# Mutations in a minibinder directed at a NIPSNAP domain

An arginine projects from a strand of the target, a NIPSNAP domain-containing protein from Actinomycetota, into a site that combines charged, aromatic and aliphatic side chains. Facing it is a 69-residue minibinder with three helices. All structures and outcomes here are computed rather than measured, with changes in binding inferred from how a prediction rates each interface.

Target sequence: MAIVQLRRYELVPGTMDDFVAWFPRIVPVRAQYGFEVLFAYADRERNEFTWAVRYDGDLAAYEAQLEVYNASPERAAVFEGQPQRVATMHLALVDPVA

Starting binder: QQQQEETGAQQFMRRARRELARAVRRGDLSALRNLYWQFDDFFANSEEAQRLRRRIRRAYYYFLYYYSR

The predicted pose of the binder on its target:
């Protein structure tokens, strides 16, 4: 019934502060398209950023809505002019336990 | 300095190309899907990045279709 995707990013060195300052702009746009941000945490010791989104639907519906989000003017506005701060992404569909 | 610190976009693109080649060689649908998701929040909007994203998408749907037959 629901998709939960965990997203763990290894950031480019020296970019954590800028990433953390920018990231909150994504949250309302994600929500507008049905992606609830469950949490978002900065691990400064490892220079990693971990967050998760929830979508009420199956995998096919999730992927279809991602195409809509990726094409949206709201997403384009949030990413405009932003450098790539993520070096490596570790993404998984996960089951909530608690 | 640019040579030493290769941009985040360049690093991401190089890794993505390696991962795509590996996933295609293996016919690894799950890896292709995961790689395509990584471009959901890719910051650089260069023509090269868009081209790679389309290559990943094409490979993903090719194997998705292939395995569904």
């Amino acid at each position: 019934m629901a998709i939960v995707q965990l997203r763990r990013y290894e950031l480019v060195p020296g970019t954590m502060d800028d990433f953390v300052a920018w990231f909150p702009r994504i949250v309302p746009v994600r929500a507008q398209y049905g992606f609830e941000v469950l949490f978002a945490y900065a691990d400064r010791e490892r220079n990693e950023f971990t967050w998760a989104v929830r979508y009420d639907g199956d995998l096919a519906a999730y992927e279809a809505q991602l195409e809509v989000y990726n094409a949206s003017p709201e997403r384009a506005a949030v990413f405009e002019g932003q450098p790539q701060r993520v070096a490596t992404m570790h993404l998984a569909l996960v089951d909530p336990v608690a | 300095q640019q040579q030493q610190e290769e941009t985040g976009a360049q690093q991401f693109m190089r890794r993505a190309r390696r991962e795509l080649a590996r996933a295609v060689r293996r016919g690894d649908l799950s890896a292709l899907r995961n790689l395509y998701w990584q471009f959901d929040d890719f910051f650089a909007n260069s023509e090269e990045a868009q081209r790679l994203r389309r290559r990943i998408r094409r490979a993903y749907y090719y194997f998705l279709y292939y395995y569904s037959r």

Each mutant is made from the parent, the best design so far, and compared with it. All mutations are in the binder.

## Glycine 8 to proline

Mutating glycine 8 to proline is expected to improve binding. In the first helix, Gly8 only grazes target Val12, Gln84 and Val86, whereas proline rests against Val12 and Gln84. Its ring plausibly supplies nonpolar surface that glycine lacks. Although binder Arg15 loses a hydrogen bond to target Thr88, this mutant becomes the parent.

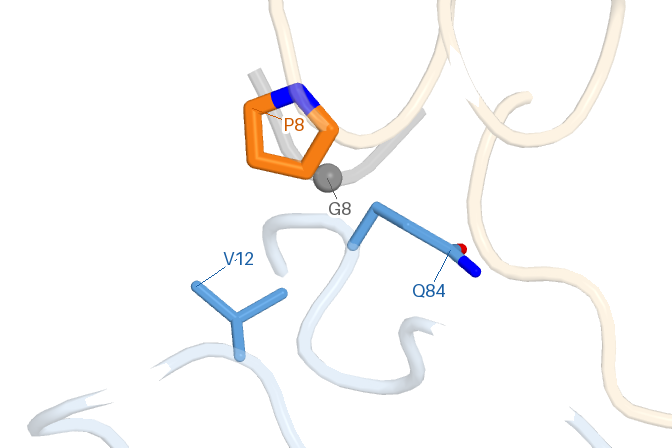
Glycine 8 to proline beside target Val12 and Gln84, with the old residue gray, the new one orange and the target's residues blue. Each close-up shows one of several predicted models, with close polar atoms joined by dashes; the description keeps to bonds found in a majority of the models.

## Phenylalanine 43 to proline and leucine 64 to lysine

Two mutations are made: phenylalanine 43 to proline and leucine 64 to lysine. The predicted outcome is improved binding. In the binder's loop, Pro43 keeps contact with target Phe79 and Gln82 and lies against Gln84, though without the former backbone hydrogen bond. In the third helix, where leucine has no lasting partner, Lys64 forms a salt bridge with target Glu63. Either could account for the gain, and both are retained.

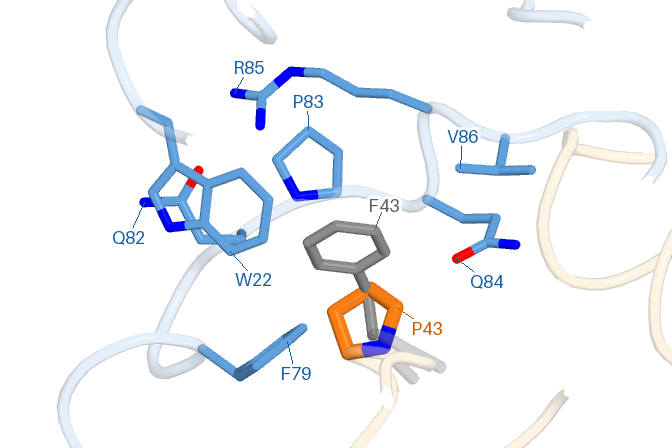
Phenylalanine 43 to proline, near target Trp22, Phe79, Gln82 and Gln84.

## Alanine 44 to arginine

The alanine 44 to arginine mutant is modelled to bind better. Alanine makes no consistent contact from the loop, but arginine hydrogen-bonds to the side chain and backbone of target Asn70. Binder Asn45 also gains a bond to the backbone of target Gln82. These gains apparently outweigh the nearby positive charge of target Arg75 and the loss of its bond to the backbone of binder Phe39. Arg44 is carried forward.

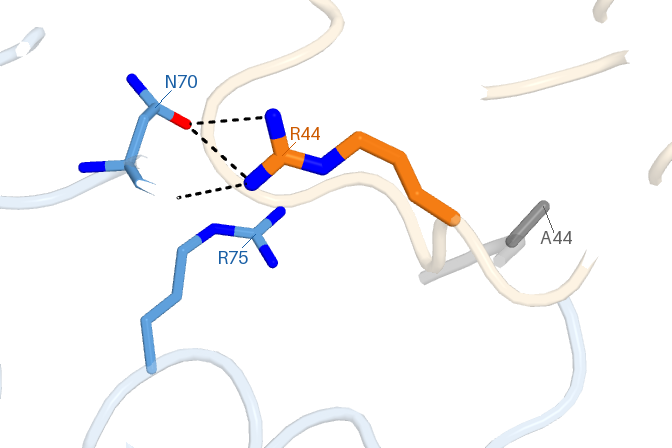
Alanine 44 to arginine, with target Asn70 and Arg75.

## Glutamine 38 to glutamate

Changing glutamine 38 to glutamate is expected to weaken binding greatly. From the second helix, Gln38 touches target Met89 and Leu91; glutamate keeps only Met89. Binder Arg15, Asn34 and Tyr61 also lose hydrogen bonds to the target. A charge is probably costly against this nonpolar strand surface, and the parent stands.

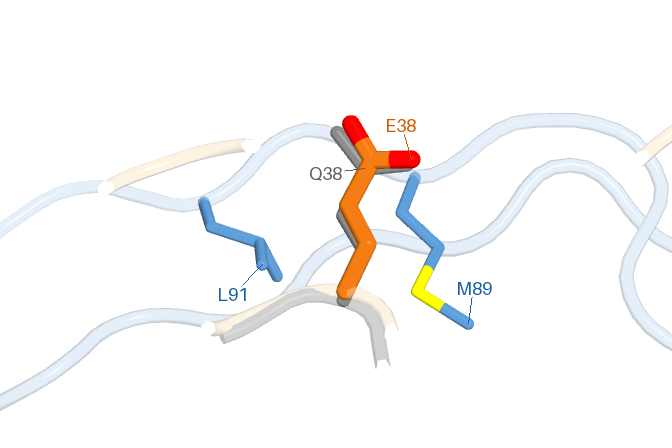
Glutamine 38 to glutamate, with target Met89 and Leu91.

## Tryptophan 37 to tyrosine

Tryptophan 37 is mutated to tyrosine, and predicted binding declines. Trp37, in the second helix, lies among target Gln5, Leu59, Tyr62 and Leu93. Tyrosine gains Leu66 and a hydrogen bond to Glu63 but no longer reaches Leu59. Target Arg7 also switches its salt bridge from binder Asp41 to Asp40. The larger indole may fill this pocket better, and it is kept.

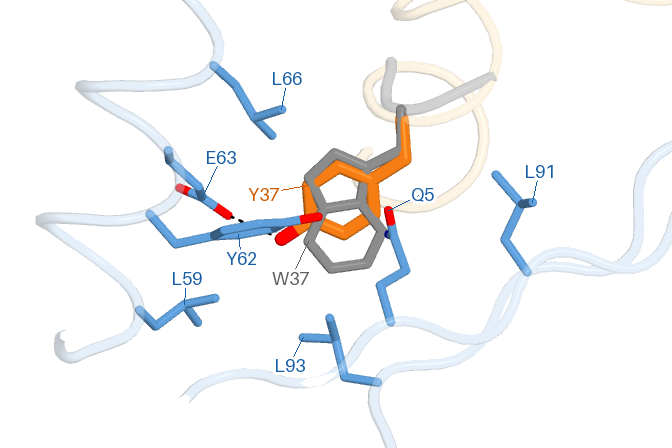
Tryptophan 37 to tyrosine, among target Gln5, Leu59, Tyr62, Glu63 and Leu93.

## Asparagines 34 and 45 to phenylalanine

With asparagines 34 and 45 both mutated to phenylalanine, the design is predicted to bind far worse. Asn34 hydrogen-bonds to the target backbone at Leu91, and Asn45 at Gln82. Phe34 instead leans on target Leu91 and Ala92, and Phe45 on Gln84. Nonpolar contact seems a poor substitute for these bonds, although neither mutation is isolated. Both are discarded.

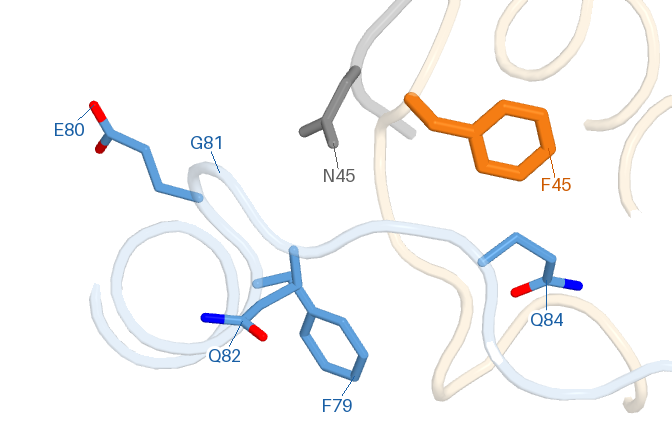
Asparagine 45 to phenylalanine, near target Gly81, Gln82 and Gln84.

## Aspartate 41 to lysine

Mutating aspartate 41 to lysine is expected to weaken binding severely. From the loop, Asp41 forms salt bridges with target Arg7 and Arg30, hydrogen-bonds to Tyr69 and touches Trp51 and Phe79. The mutant cannot be placed reliably, so its contacts are unknown, but repulsion between lysine and the arginines is a likely cause. Asp41 stays.

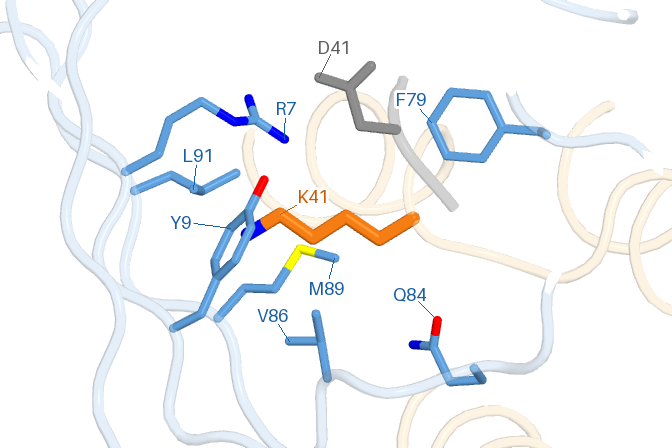
Aspartate 41 to lysine, overlaid on the parent's pose near target Arg7, Tyr9 and Phe79.

## Asparagine 34 to leucine and lysine 64 to glutamate

Asparagine 34 is changed to leucine and lysine 64 to glutamate. The computed outcome is a large decline in binding, and the mutant's position on the target is uncertain. Leucine's side chain cannot hydrogen-bond to the backbone of target Leu91, and glutamate could repel target Glu63. Either may be responsible, and neither is kept.

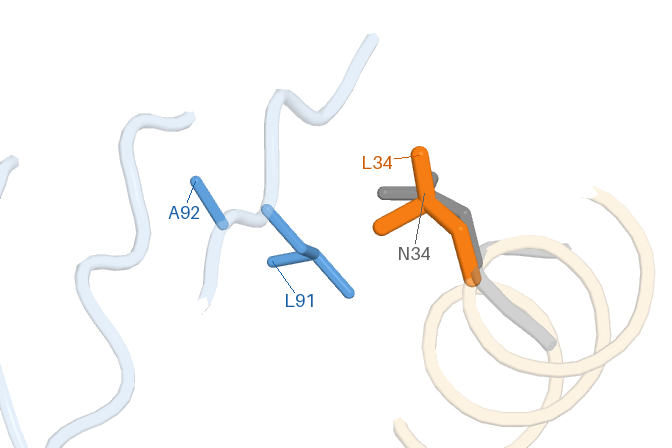
Asparagine 34 to leucine, with target Leu91 and Ala92.

## Tryptophan 37 to tyrosine and proline 43 to asparagine

The mutant combining tryptophan 37 to tyrosine with proline 43 to asparagine is modelled to bind far worse. Tyr37 again loses target Leu59, while Asn43 trades proline's packing against target Phe79, Gln82 and Gln84 for hydrogen bonds to the two glutamine residues. The decline exceeds that of tyrosine alone in the same parent, suggesting that proline's shape or rigidity matters. The parent is unchanged.

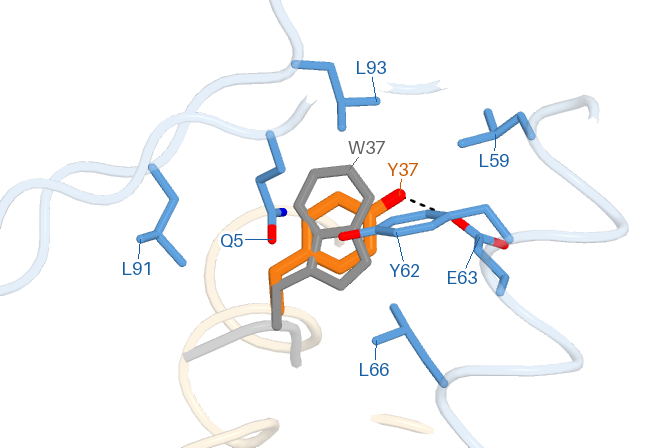
Tryptophan 37 to tyrosine in the double mutant, with target Leu59, Tyr62, Glu63 and Leu66.

## Glutamine 11 to alanine and phenylalanine 42 to valine

Together, glutamine 11 to alanine and phenylalanine 42 to valine are expected to improve binding. Their own contacts do not explain this: position 11 has no lasting partner either way, and Val42 preserves a backbone bond to target Arg75 and contact with Gln84. The benefit may be indirect, since binder Pro8 and Phe12 gain contact with target Gln84, and binder Phe39 recovers its backbone bond to Arg75. Both mutations enter the parent.

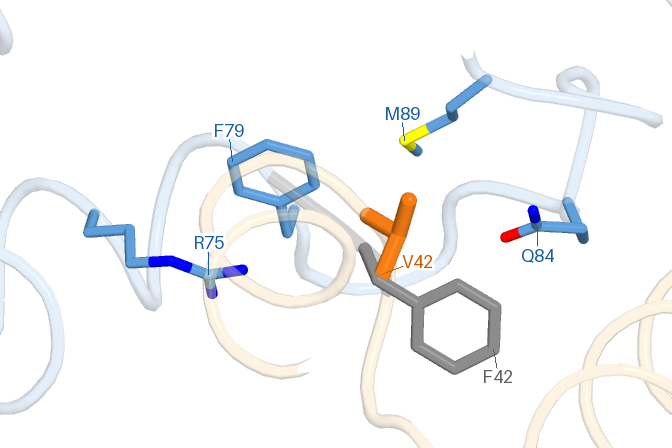
Phenylalanine 42 to valine, with target Arg75, Phe79, Gln84 and Met89.

## Tryptophan 37 to isoleucine

Tryptophan 37 is mutated to isoleucine, and predicted binding falls steeply. The backbone bond to target Arg7 survives, but the side chain meets only target Leu91, leaving Gln5, Leu59, Tyr62 and Leu93. A short, branched residue probably cannot span the pocket, and the mutant is dropped.

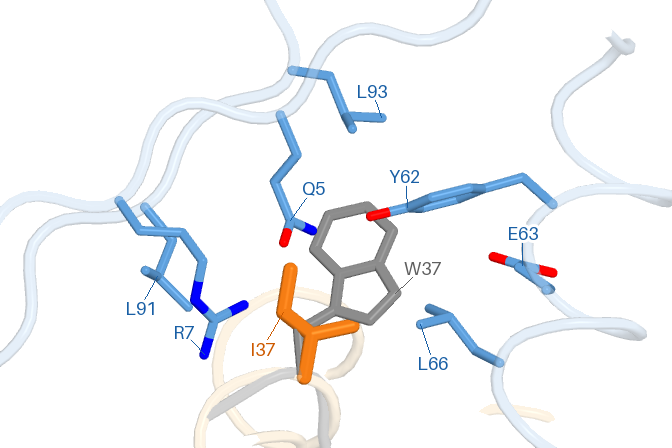
Tryptophan 37 to isoleucine, with target Gln5, Arg7, Tyr62, Leu91 and Leu93.

## Arginine 15 to glutamine and aspartate 40 to phenylalanine

With arginine 15 changed to glutamine and aspartate 40 to phenylalanine, the design is computed to bind far worse. Gln15 lacks arginine's bond to the backbone of target Ala87. Phe40 still touches target Leu66 but replaces a hydrogen bond to Asn70 with simple packing. Binder Trp37 and Phe39 also lose their backbone bonds to the target, suggesting a wider disturbance that cannot be assigned to one mutation. Neither is retained.

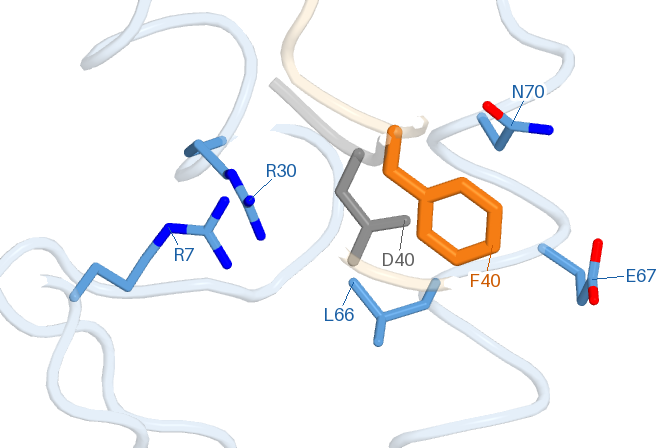
Aspartate 40 to phenylalanine, with target Arg7, Leu66 and Asn70.

## Tryptophan 37 to tyrosine in the Ala11, Val42 parent

In this later parent, tryptophan 37 to tyrosine is again expected to weaken binding. The same exchange of target Leu59 for Glu63 and Leu66 appears, but binder Asp41 keeps its salt bridges, which points toward pocket fit as the common cause. Tryptophan remains.

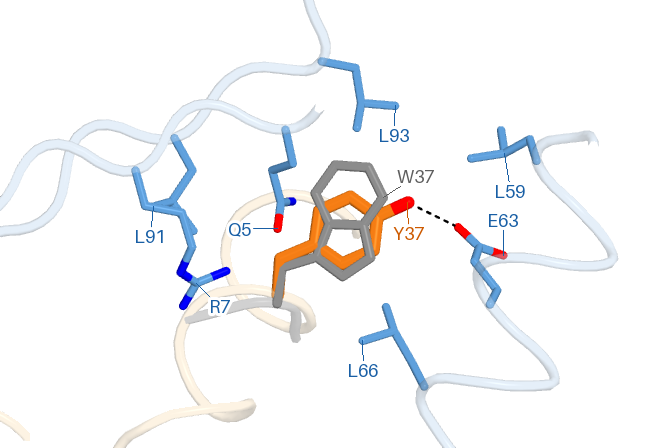
Tryptophan 37 to tyrosine, with target Arg7, Leu59, Glu63 and Leu66.

## Phenylalanine 39 to leucine and arginine 44 to tyrosine

Phenylalanine 39 is mutated to leucine and arginine 44 to tyrosine. The predicted result is much weaker binding. Leu39 loses the backbone bond to target Arg75, while Tyr44 lies against Arg75 and forfeits the hydrogen bonds to target Asn70. Either loss could matter, and the parent is kept.

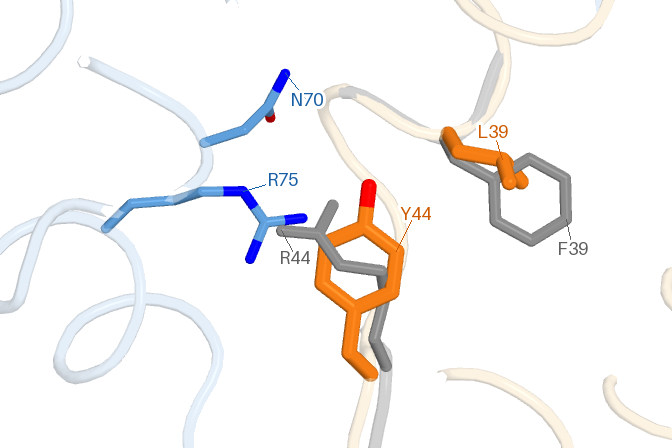
Arginine 44 to tyrosine and phenylalanine 39 to leucine, with target Asn70 and Arg75.

## Tryptophan 37 to histidine

The tryptophan 37 to histidine mutant is modelled to bind worse. Histidine hydrogen-bonds to target Gln5 and Glu63 and touches Tyr62 and Leu66, but loses Leu59 and Leu93. As with tyrosine, new polar bonds seem not to repay the smaller ring, and the mutation is set aside.

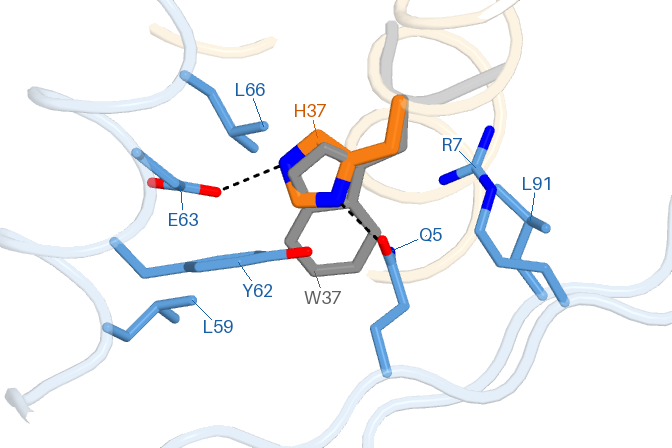
Tryptophan 37 to histidine, with target Gln5, Leu59, Tyr62 and Glu63.

## Tryptophan 37 to tyrosine and asparagine 45 to aspartate

Pairing tryptophan 37 to tyrosine with asparagine 45 to aspartate is expected to weaken binding. Tyr37 again misses target Leu59, and the hydrogen bond from position 45 moves along the target backbone from Gln82 to Gly81. The decline resembles that of tyrosine alone, so aspartate offers no evident rescue. Neither is adopted.

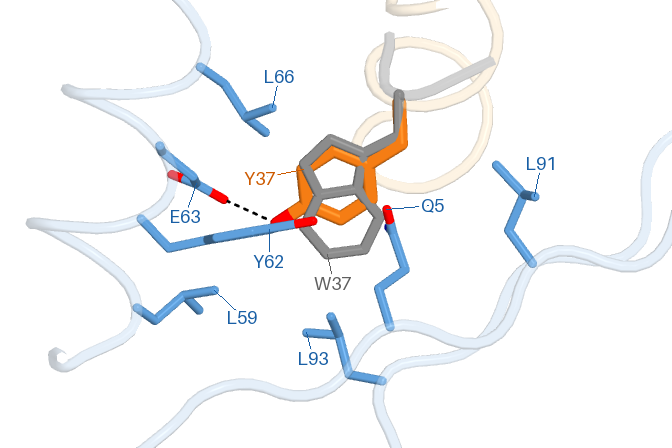
Tryptophan 37 to tyrosine in the Asp45 mutant, with target Leu59, Tyr62, Glu63 and Leu93.

## The final design and the target's preferences

The best design carries Pro8, Ala11, Val42, Pro43, Arg44 and Lys64. Its interface is modelled with confidence, and it is predicted to bind far better than the starting binder.

Final sequence: QQQQEETPAQAFMRRARRELARAVRRGDLSALRNLYWQFDDVPRNSEEAQRLRRRIRRAYYYFKYYYSR

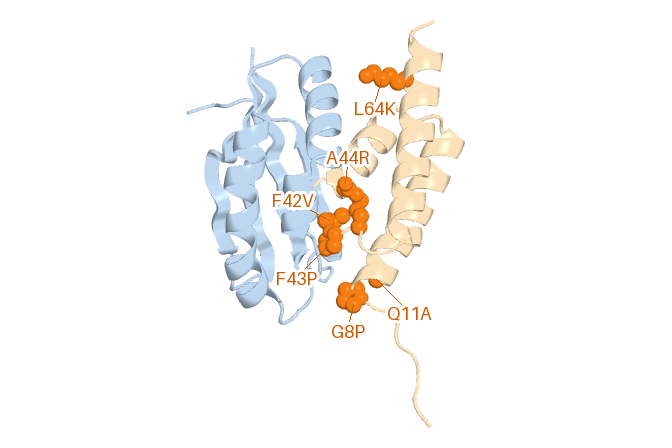
The final complex, with the target pale blue, the binder pale orange and side chains that differ from the start as orange spheres.

The predictions favor an interface centred on the binder's second helix and the loop after it. Position 37 calls for a large aromatic side chain reaching target Leu59, Tyr62 and Leu93, and position 41 for a carboxylate that pairs with target Arg7 and Arg30. Neutral Gln38 suits target Met89 and Leu91, Arg44 supplies hydrogen bonds to target Asn70, and Pro8 adds compact packing at target Val12. With less certainty, the double mutants support proline at 43, a positive charge at 64 opposite target Glu63, and hydrogen-bonding side chains at 34 and 40.

The predictions disfavor smaller residues at 37, a negative charge at 38, a positive charge at 41 and, judging from the paired mutations, hydrophobic replacements for the binder's hydrogen-bonding side chains.